# Mutating a nanobody against a GIY-YIG domain-containing protein

The target is a bacterial GIY-YIG domain-containing protein: MDIFTFGFQEVGEWSLDGQLKSGVRFHLKHLCDERVIYAYRVNDAVKYIGICDNTETTLKNRMERYQSRTGAGTNARIAGLIKECLEKGQKVKILAWKPETSPNFKGLQIDLVKGLENPLIHKIEPEWNIKK

The starting nanobody, numbered sequentially rather than by an antibody scheme: QVQLQESGGGLVQAGGSLRLSCAASGTTSGSYYDGWYRQAPGKQREWVAGISDDGRTSYADFVKGRFTISRDNAKNTVFLQMNSLKPEDTAVYYCNREDRYGYSDDDPWGKGTQVTVSS

In silico complex, binder last:
């Protein structure tokens, strides 16, 4: 599956960093936006789909939580998987997609970031996401 | 809302075994994934092992087959059997459930259960 046809772009990567307690560091090539859908791509495979779904949550903030392994247990699990991939010499890329302005349906504003998460996970079946 | 409570930690000599328990109360809609995590002093929390609601298991590389995660659905309890323990396994161990609501990053960590492995 070529995730780039949806509108994802490579925006950064993870790397090993022995100077950090976590052992990993993210780098983002572009300014991080609120309200994006992001993905982790290991070599040529999409392993994870996540979202920045609430007000004032930026991609940078999300990456910081993975790097520090704070918040929900998901952050520590995914950070551990990223580190294992890097230790095997694999490349871990960060992709992001900001959908166009959310549509209106019968007077209800549709949140595309939240609304596209499940369809993307079901279509791509990324290994690190909880399958529904 | 589900709540998870860890128990079964203690002091054990290197090479020994412990069995940790994680009792769940409350309900979870849809698919979920229970995990064990650990945090040693001065270190970041790290994932150890996980088990899905349909029984698929996964393990961090550093356990190398020494630990086994399992679940008793009748008791709504997740276990971590830890064998061949090493001093490096000394940490507070936590359990956590991932579900649809875990994307909010607001799940608190509980007190955990202390595992201490002496040489």
């Amino acid at each position: 599956m070529d995730i780039f046809t949806f509108g994802f772009q490579e925006v950064g990567e993870w790397s090993l960093d022995g100077q950090l307690k976590s052992g990993v560091r993210f780098h983002l090539k572009h300014l991080c936006d609120e309200r994006v859908i992001y993905a982790y791509r290991v070599n040529d495979a999409v392993k994870y789909i996540g979202i920045c779904d609430n007000t004032e949550t930026t991609l940078k903030n999300r990456m910081e939580r993975y790097q520090s392994r704070t918040g929900a247990g998901t952050n520590a699990r995914i950070a551990g998987l990223i580190k294992e991939c890097l230790e095997k010499g694999q490349k871990v890329k960060i992709l992001a997609w900001k959908p166009e302005t959310s549509p209106n349906f019968k007077g209800l504003q549709i949140d595309l970031v939240k609304g596209l998460e499940n369809p993307l996970i079901h279509k791509i079946e990324p290994e690190w996401n909880i399958k529904k | 809302q589900v709540q998870l409570q860890e128990s079964g930690g203690g002091l054990v000599q290197a090479g020994g075994s412990l069995r940790l328990s994680c009792a769940a109360s409350g309900t979870t809609s849809g698919s979920y994934y229970d995990g064990w995590y650990r945090q040693a002093p001065g270190k970041q929390r790290e994932w150890v092992a996980g088990i899905s609601d349909d029984g698929r298991t996964s393990y961090a590389d550093f356990v190398k087959g020494r630990f086994t995660i399992s679940r008793d659905n009748a008791k709504n309890t997740v276990f971590l059997q830890m064998n061949s323990l090493k001093p490096e396994d000394t940490a507070v161990y936590y359990c956590n459930r991932e579900d649809r609501y875990g994307y909010s990053d607001d799940d608190p960590w509980g007190k955990g259960t202390q595992v201490t492995v002496s040489s």

Every structure and outcome here reflects a computed view of the interface, not a laboratory measurement.

## Tyr103Glu

The binder bearing Tyr103Glu is predicted to outperform the starting design. In the CDR3 loop, Tyr103 has no stable partner, whereas glutamate forms a salt bridge with target Arg62. This charge pairing plausibly explains the gain, even though binder Arg100 loses its bridge to target Glu117. The variant becomes the reference, the best design so far, on which further mutations are made and judged.

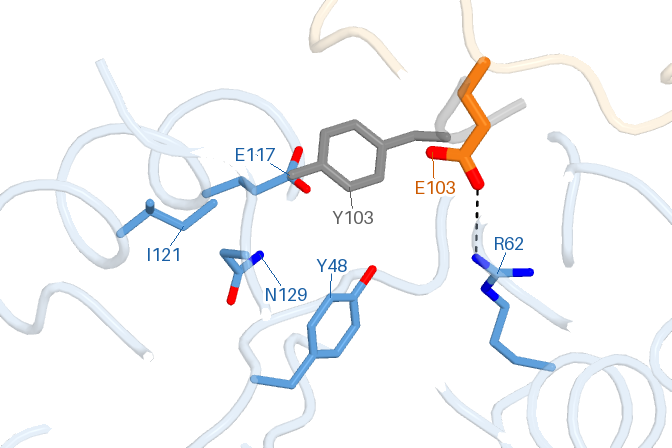
Tyr103Glu, with the old side chain gray, the new one orange, and target residues including Tyr48, Arg62 and Glu117 blue. Here and below, any dashes link polar atoms that lie close in one sampled model; the description keeps to bonds found in a majority of the models.

## Ser31Thr + Ser104Arg + Asp106Glu

Predicted binding improves after Ser31Thr + Ser104Arg + Asp106Glu. In CDR1, Ser31 only grazes the target's C-terminal tail, while threonine, with its extra methyl group, rests against target Ile130 and Lys131. The new CDR3 residues make only marginal contact. Better packing may help, but no mutation is isolated, and all three carry forward.

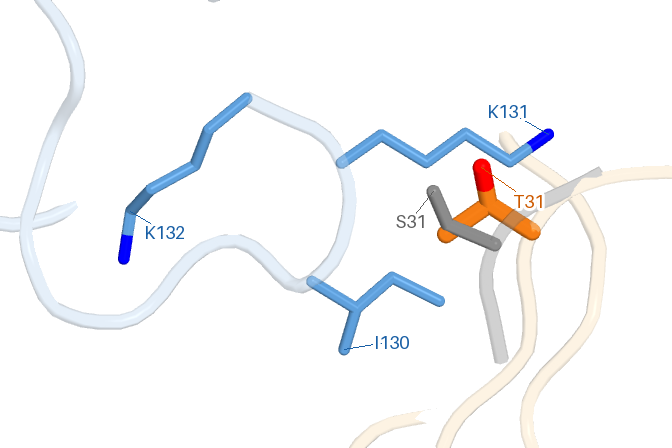
Ser31Thr beside target Ile130, Lys131 and Lys132.

## Tyr101Gly + Asp107Val

If Tyr101Gly + Asp107Val is made, the binder is expected to bind better. The lost contacts do not explain this: position 101 leaves target Asn118 and Lys131, and position 107 leaves Ala72 and Gly73. However, binder Glu98 gains packing against target Gly73, and Glu106 against Ala72, so CDR3 may settle differently. Both mutations are kept.

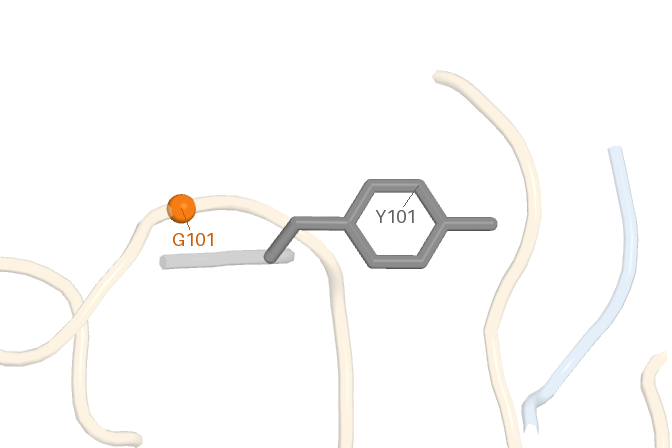
Tyr101Gly, with the old binder superimposed on the new pose.

## Thr31Ile + Glu106Asp

When Thr31Ile + Glu106Asp enters the reference, modelled binding is greatly weakened. Thr31 packs along the target's tail and hydrogen-bonds to its Lys131 backbone; isoleucine has no hydroxyl and merely brushes Ile130. The shorter Asp106 loses glutamate's contact with target Gly71 and Ala72. Either loss could matter, and the reference stands.

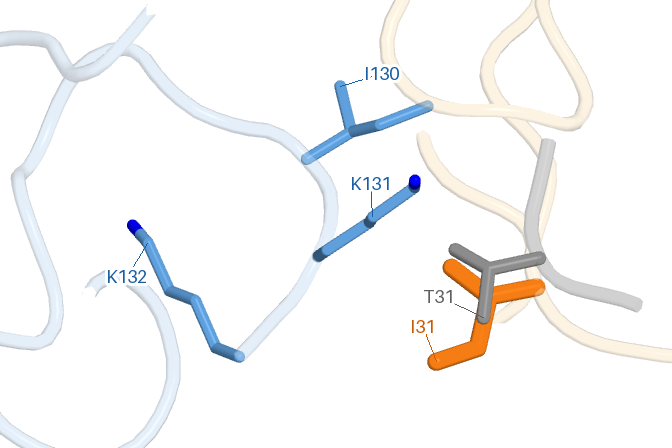
Thr31Ile with target Ile130, Lys131 and Lys132.

## Tyr33Phe

Tyr33Phe leaves the predicted stability of the complex about unchanged. Either ring at this CDR1 position lies against target Arg77 and Ile130, suggesting that the hydroxyl contributes little. The reference keeps tyrosine.

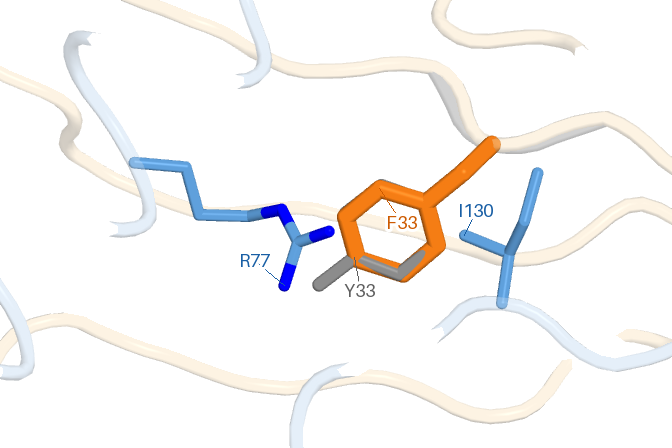
Tyr33Phe with target Arg77 and Ile130.

## Thr31Ser + Tyr33Trp + Glu103Leu

Thr31Ser + Tyr33Trp + Glu103Leu pushes predicted binding downward. Ser31 loosens the hold on the target's tail, and the bulkier Trp33 keeps target Ile130 but loses Arg77. Nonpolar Leu103 cannot replace glutamate's hydrogen bond to target Thr57 or its salt bridge, here with Arg65. The costs cannot be separated, and nothing is kept.

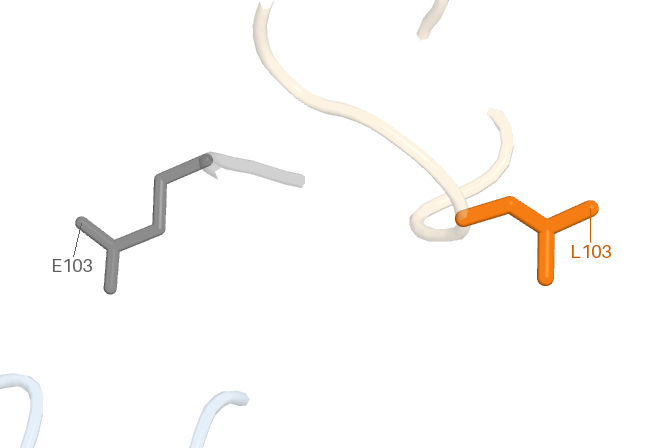
Glu103Leu, with the old binder overlaid on the new pose.

## Arg100His

The binder bearing Arg100His is predicted to fall far below the reference. In CDR3, Arg100 only skims target Ile130, while histidine packs against Lys132, so these contacts do not explain the drop. Arginine's reach or positive charge may matter near target Glu117, its partner in the starting design. Arg100 stays.

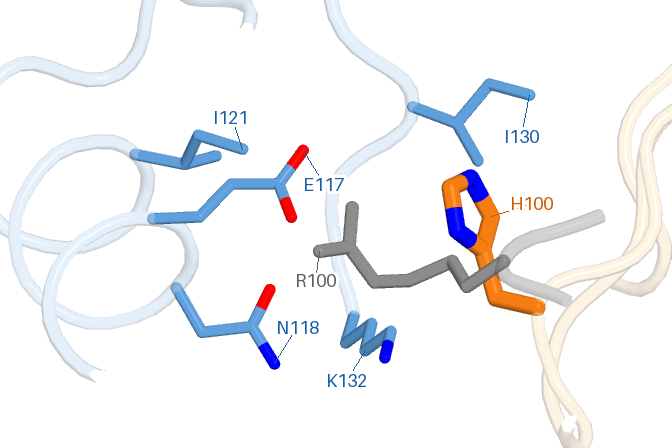
Arg100His amid target Glu117, Asn118, Ile121, Ile130 and Lys132.

## Glu98Asp + Glu106Arg

Computed binding deteriorates sharply after Glu98Asp + Glu106Arg. In the reference CDR3, Glu98 hydrogen-bonds to target Thr74 and pairs with Arg77, while Glu106 lies against target Gly71 and Ala72. The variant cannot be placed reliably, so its contacts are unknown. Shortening one acid or reversing the other's charge could be responsible, and both are dropped.

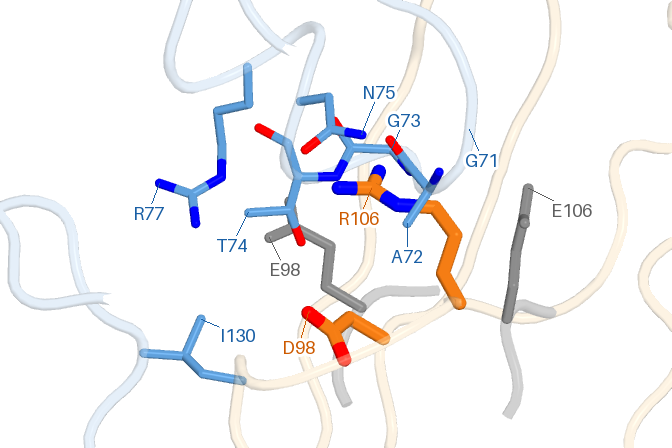
Glu98Asp + Glu106Arg overlaid on the earlier pose, near target Gly71, Ala72, Thr74 and Arg77.

## Tyr32Phe + Glu98Thr + Arg100Glu

With Tyr32Phe + Glu98Thr + Arg100Glu, the binder is expected to bind far worse. Again, no trustworthy pose emerges. Tyr32 in CDR1 has little target contact to lose, but threonine cannot reproduce Glu98's salt bridge, and Glu100 might repel target Glu117. These remain inferences, and the reference is unchanged.

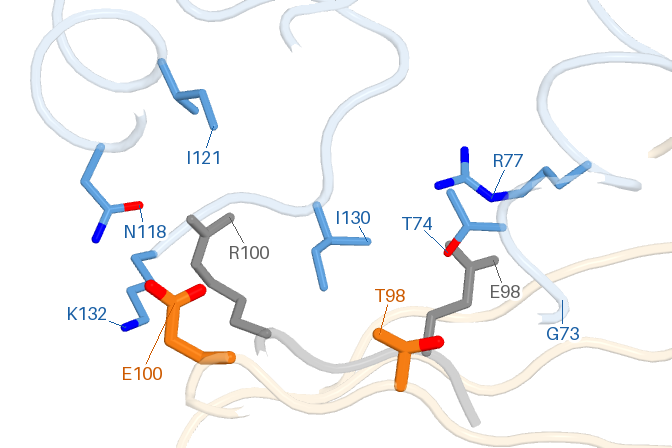
Glu98Thr + Arg100Glu overlaid on the earlier pose, near target Thr74, Arg77, Asn118 and Ile130.

## Thr57Ile + Asp99Arg + Asp105Gln

Introducing Thr57Ile + Asp99Arg + Asp105Gln improves predicted binding. Direct contacts explain little: binder position 57 in CDR2 has no steady partner, position 99 still grazes target Ile130, and Gln105 just reaches Ala72. Elsewhere, binder Arg45 gains a backbone hydrogen bond to target Arg69, and Glu103 packs against target Tyr48, though near the like-charged Glu117. The benefit may be indirect. This variant becomes the reference.

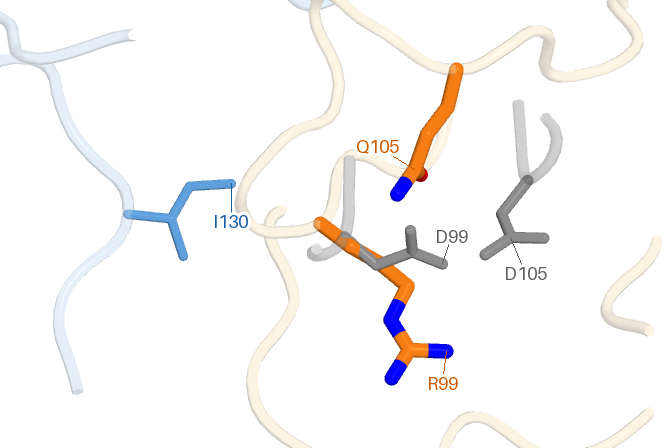
Asp99Arg + Asp105Gln with target Ile130.

## Thr31Ile + Glu98Asp + Arg99Trp

Thr31Ile + Glu98Asp + Arg99Trp strongly destabilizes the modelled complex. Asp98 still hydrogen-bonds to target Thr74 but loses the Arg77 salt bridge, probably because it is one methylene shorter. Ile31 loses packing against target Ile130, and Trp99 finds no lasting partner. None can be blamed alone, and none is kept.

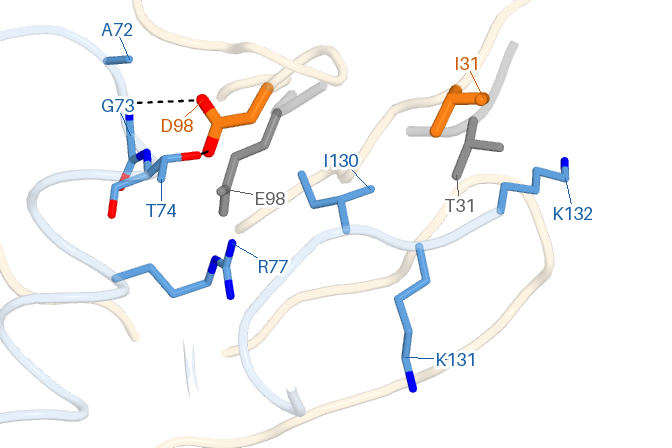
Glu98Asp + Thr31Ile with target residues including Thr74, Arg77, Ile130 and Lys132.

## Arg99Ile

Arg99Ile barely moves predicted binding. Both side chains only brush target Ile130, suggesting that positive charge is unnecessary at this position. The reference retains arginine.

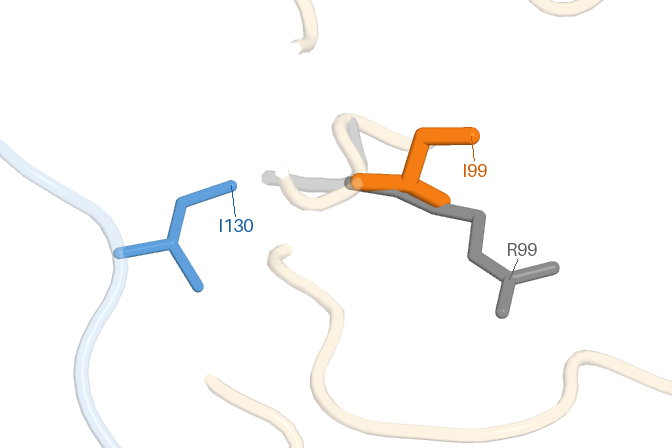
Arg99Ile beside target Ile130.

## Arg104Lys + Val107Ile

The binder bearing Arg104Lys + Val107Ile is predicted to underperform the reference. By now, Arg104 packs against target Ile51 and Arg62 and bridges both Asp53 and Glu117. Lysine keeps only the Asp53 bridge, perhaps because its amine spans less than arginine's broad guanidinium. Ile107 also loses valine's contact with target Ala72, so the cost may be shared. Neither is adopted.

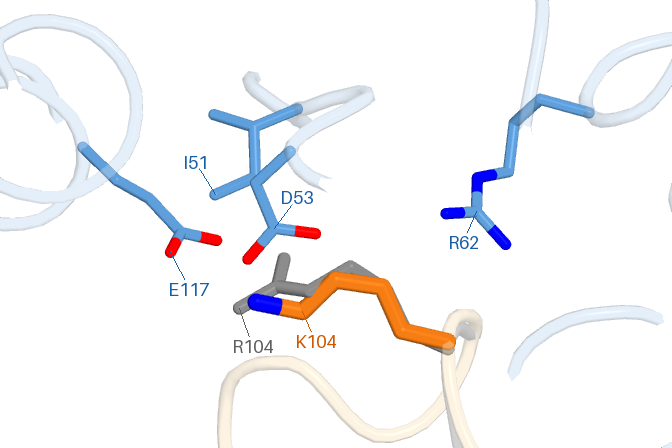
Arg104Lys among target Ile51, Asp53, Arg62 and Glu117.

## Arg56Lys + Glu103Tyr + Gln105Asp

Modelled binding deteriorates after Arg56Lys + Glu103Tyr + Gln105Asp. In CDR2, Lys56 loses arginine's packing against target Lys131. Tyr103 trades glutamate's contacts with target Tyr48, Tyr66 and Thr74 for a hydrogen bond to the Ile51 backbone and packing against Arg62. Asp105 has no stable contact. The new interactions apparently fail to compensate, and the reference stands.

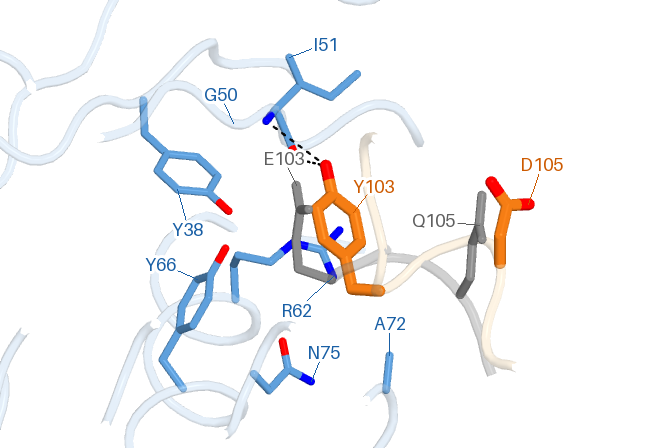
Glu103Tyr + Gln105Asp with target residues including Ile51, Arg62, Tyr66 and Ala72.

## Asp54Gly + Arg56Asn + Glu103Met

If Asp54Gly + Arg56Asn + Glu103Met is made, binding is expected to be much worse. CDR2 gives up Asp54's salt bridge to target Lys132 and Arg56's packing against Lys131. Met103 loses glutamate's hydrogen bond to target Tyr48 and the surrounding packing. Weakening both loops together may explain the size of the drop. Nothing carries forward.

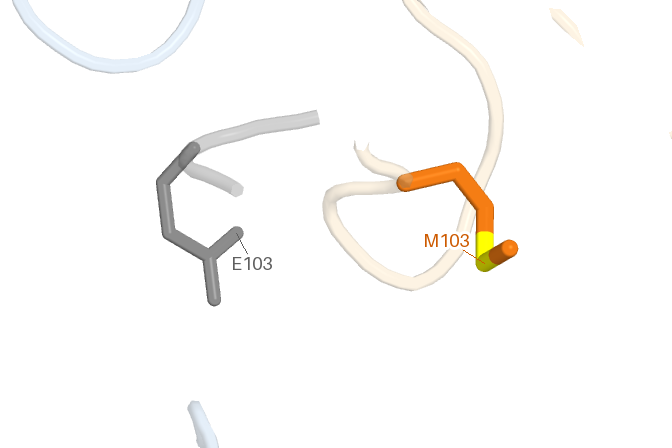
Glu103Met, with the old binder superimposed on the new pose.

## Gly102Ser + Glu103Ile + Arg104Phe

When Gly102Ser + Glu103Ile + Arg104Phe is introduced, predicted binding is severely weakened. No dependable pose results. Hydrophobic side chains cannot supply Glu103's hydrogen bond or Arg104's salt bridges, and serine may restrict the loop where Gly102 skims target Ala72 and Thr74. The reference is retained.

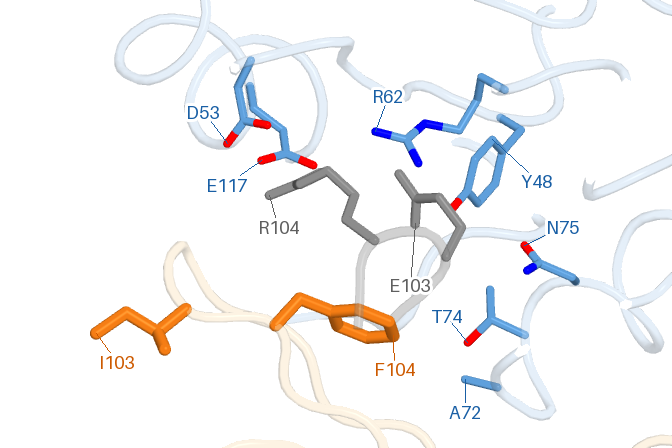
Glu103Ile + Arg104Phe overlaid on the earlier pose, near target Tyr48, Asp53, Arg62 and Glu117.

## What this target wants from a binder

The best design is the reference reached with Thr57Ile + Asp99Arg + Asp105Gln, which also carries Ser31Thr + Tyr101Gly + Tyr103Glu + Ser104Arg + Asp106Glu + Asp107Val. It is predicted to bind far better than the start.

Its sequence is: QVQLQESGGGLVQAGGSLRLSCAASGTTSGTYYDGWYRQAPGKQREWVAGISDDGRISYADFVKGRFTISRDNAKNTVFLQMNSLKPEDTAVYYCNRERRGGERQEVPWGKGTQVTVSS

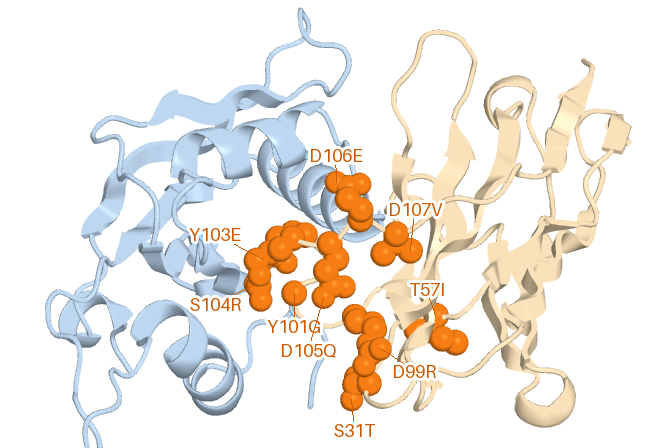
The final complex, with the target pale blue, the binder pale orange and the mutated side chains as orange spheres.

The predictions favor long, charged CDR3 side chains: Glu98 for target Thr74 and Arg77, Glu103 for target Tyr48, and Arg104 for target Asp53 and Glu117. They also favor Arg100, which hydrogen-bonds to target Asn118 in the final model. Only positions 100 and 103 among these have support from single mutations.

Along the target's tail, the preferred binder offers a small, hydroxyl-bearing Thr31, tyrosine or phenylalanine at 33, and charged Asp54 and Arg56. Its framework contributes too, though untested by mutation: Tyr37, Gln44, Arg45 and Trp109 hydrogen-bond to the target stretch from Ser68 to Gly73, and Trp47 covers target Arg77 and Leu81.

Binder position 99 tolerates isoleucine in place of arginine. The predictions disfavor variants that shorten Glu98, replace Arg100, put isoleucine at 31, or exchange Glu103 or Arg104 for hydrophobic or aromatic side chains.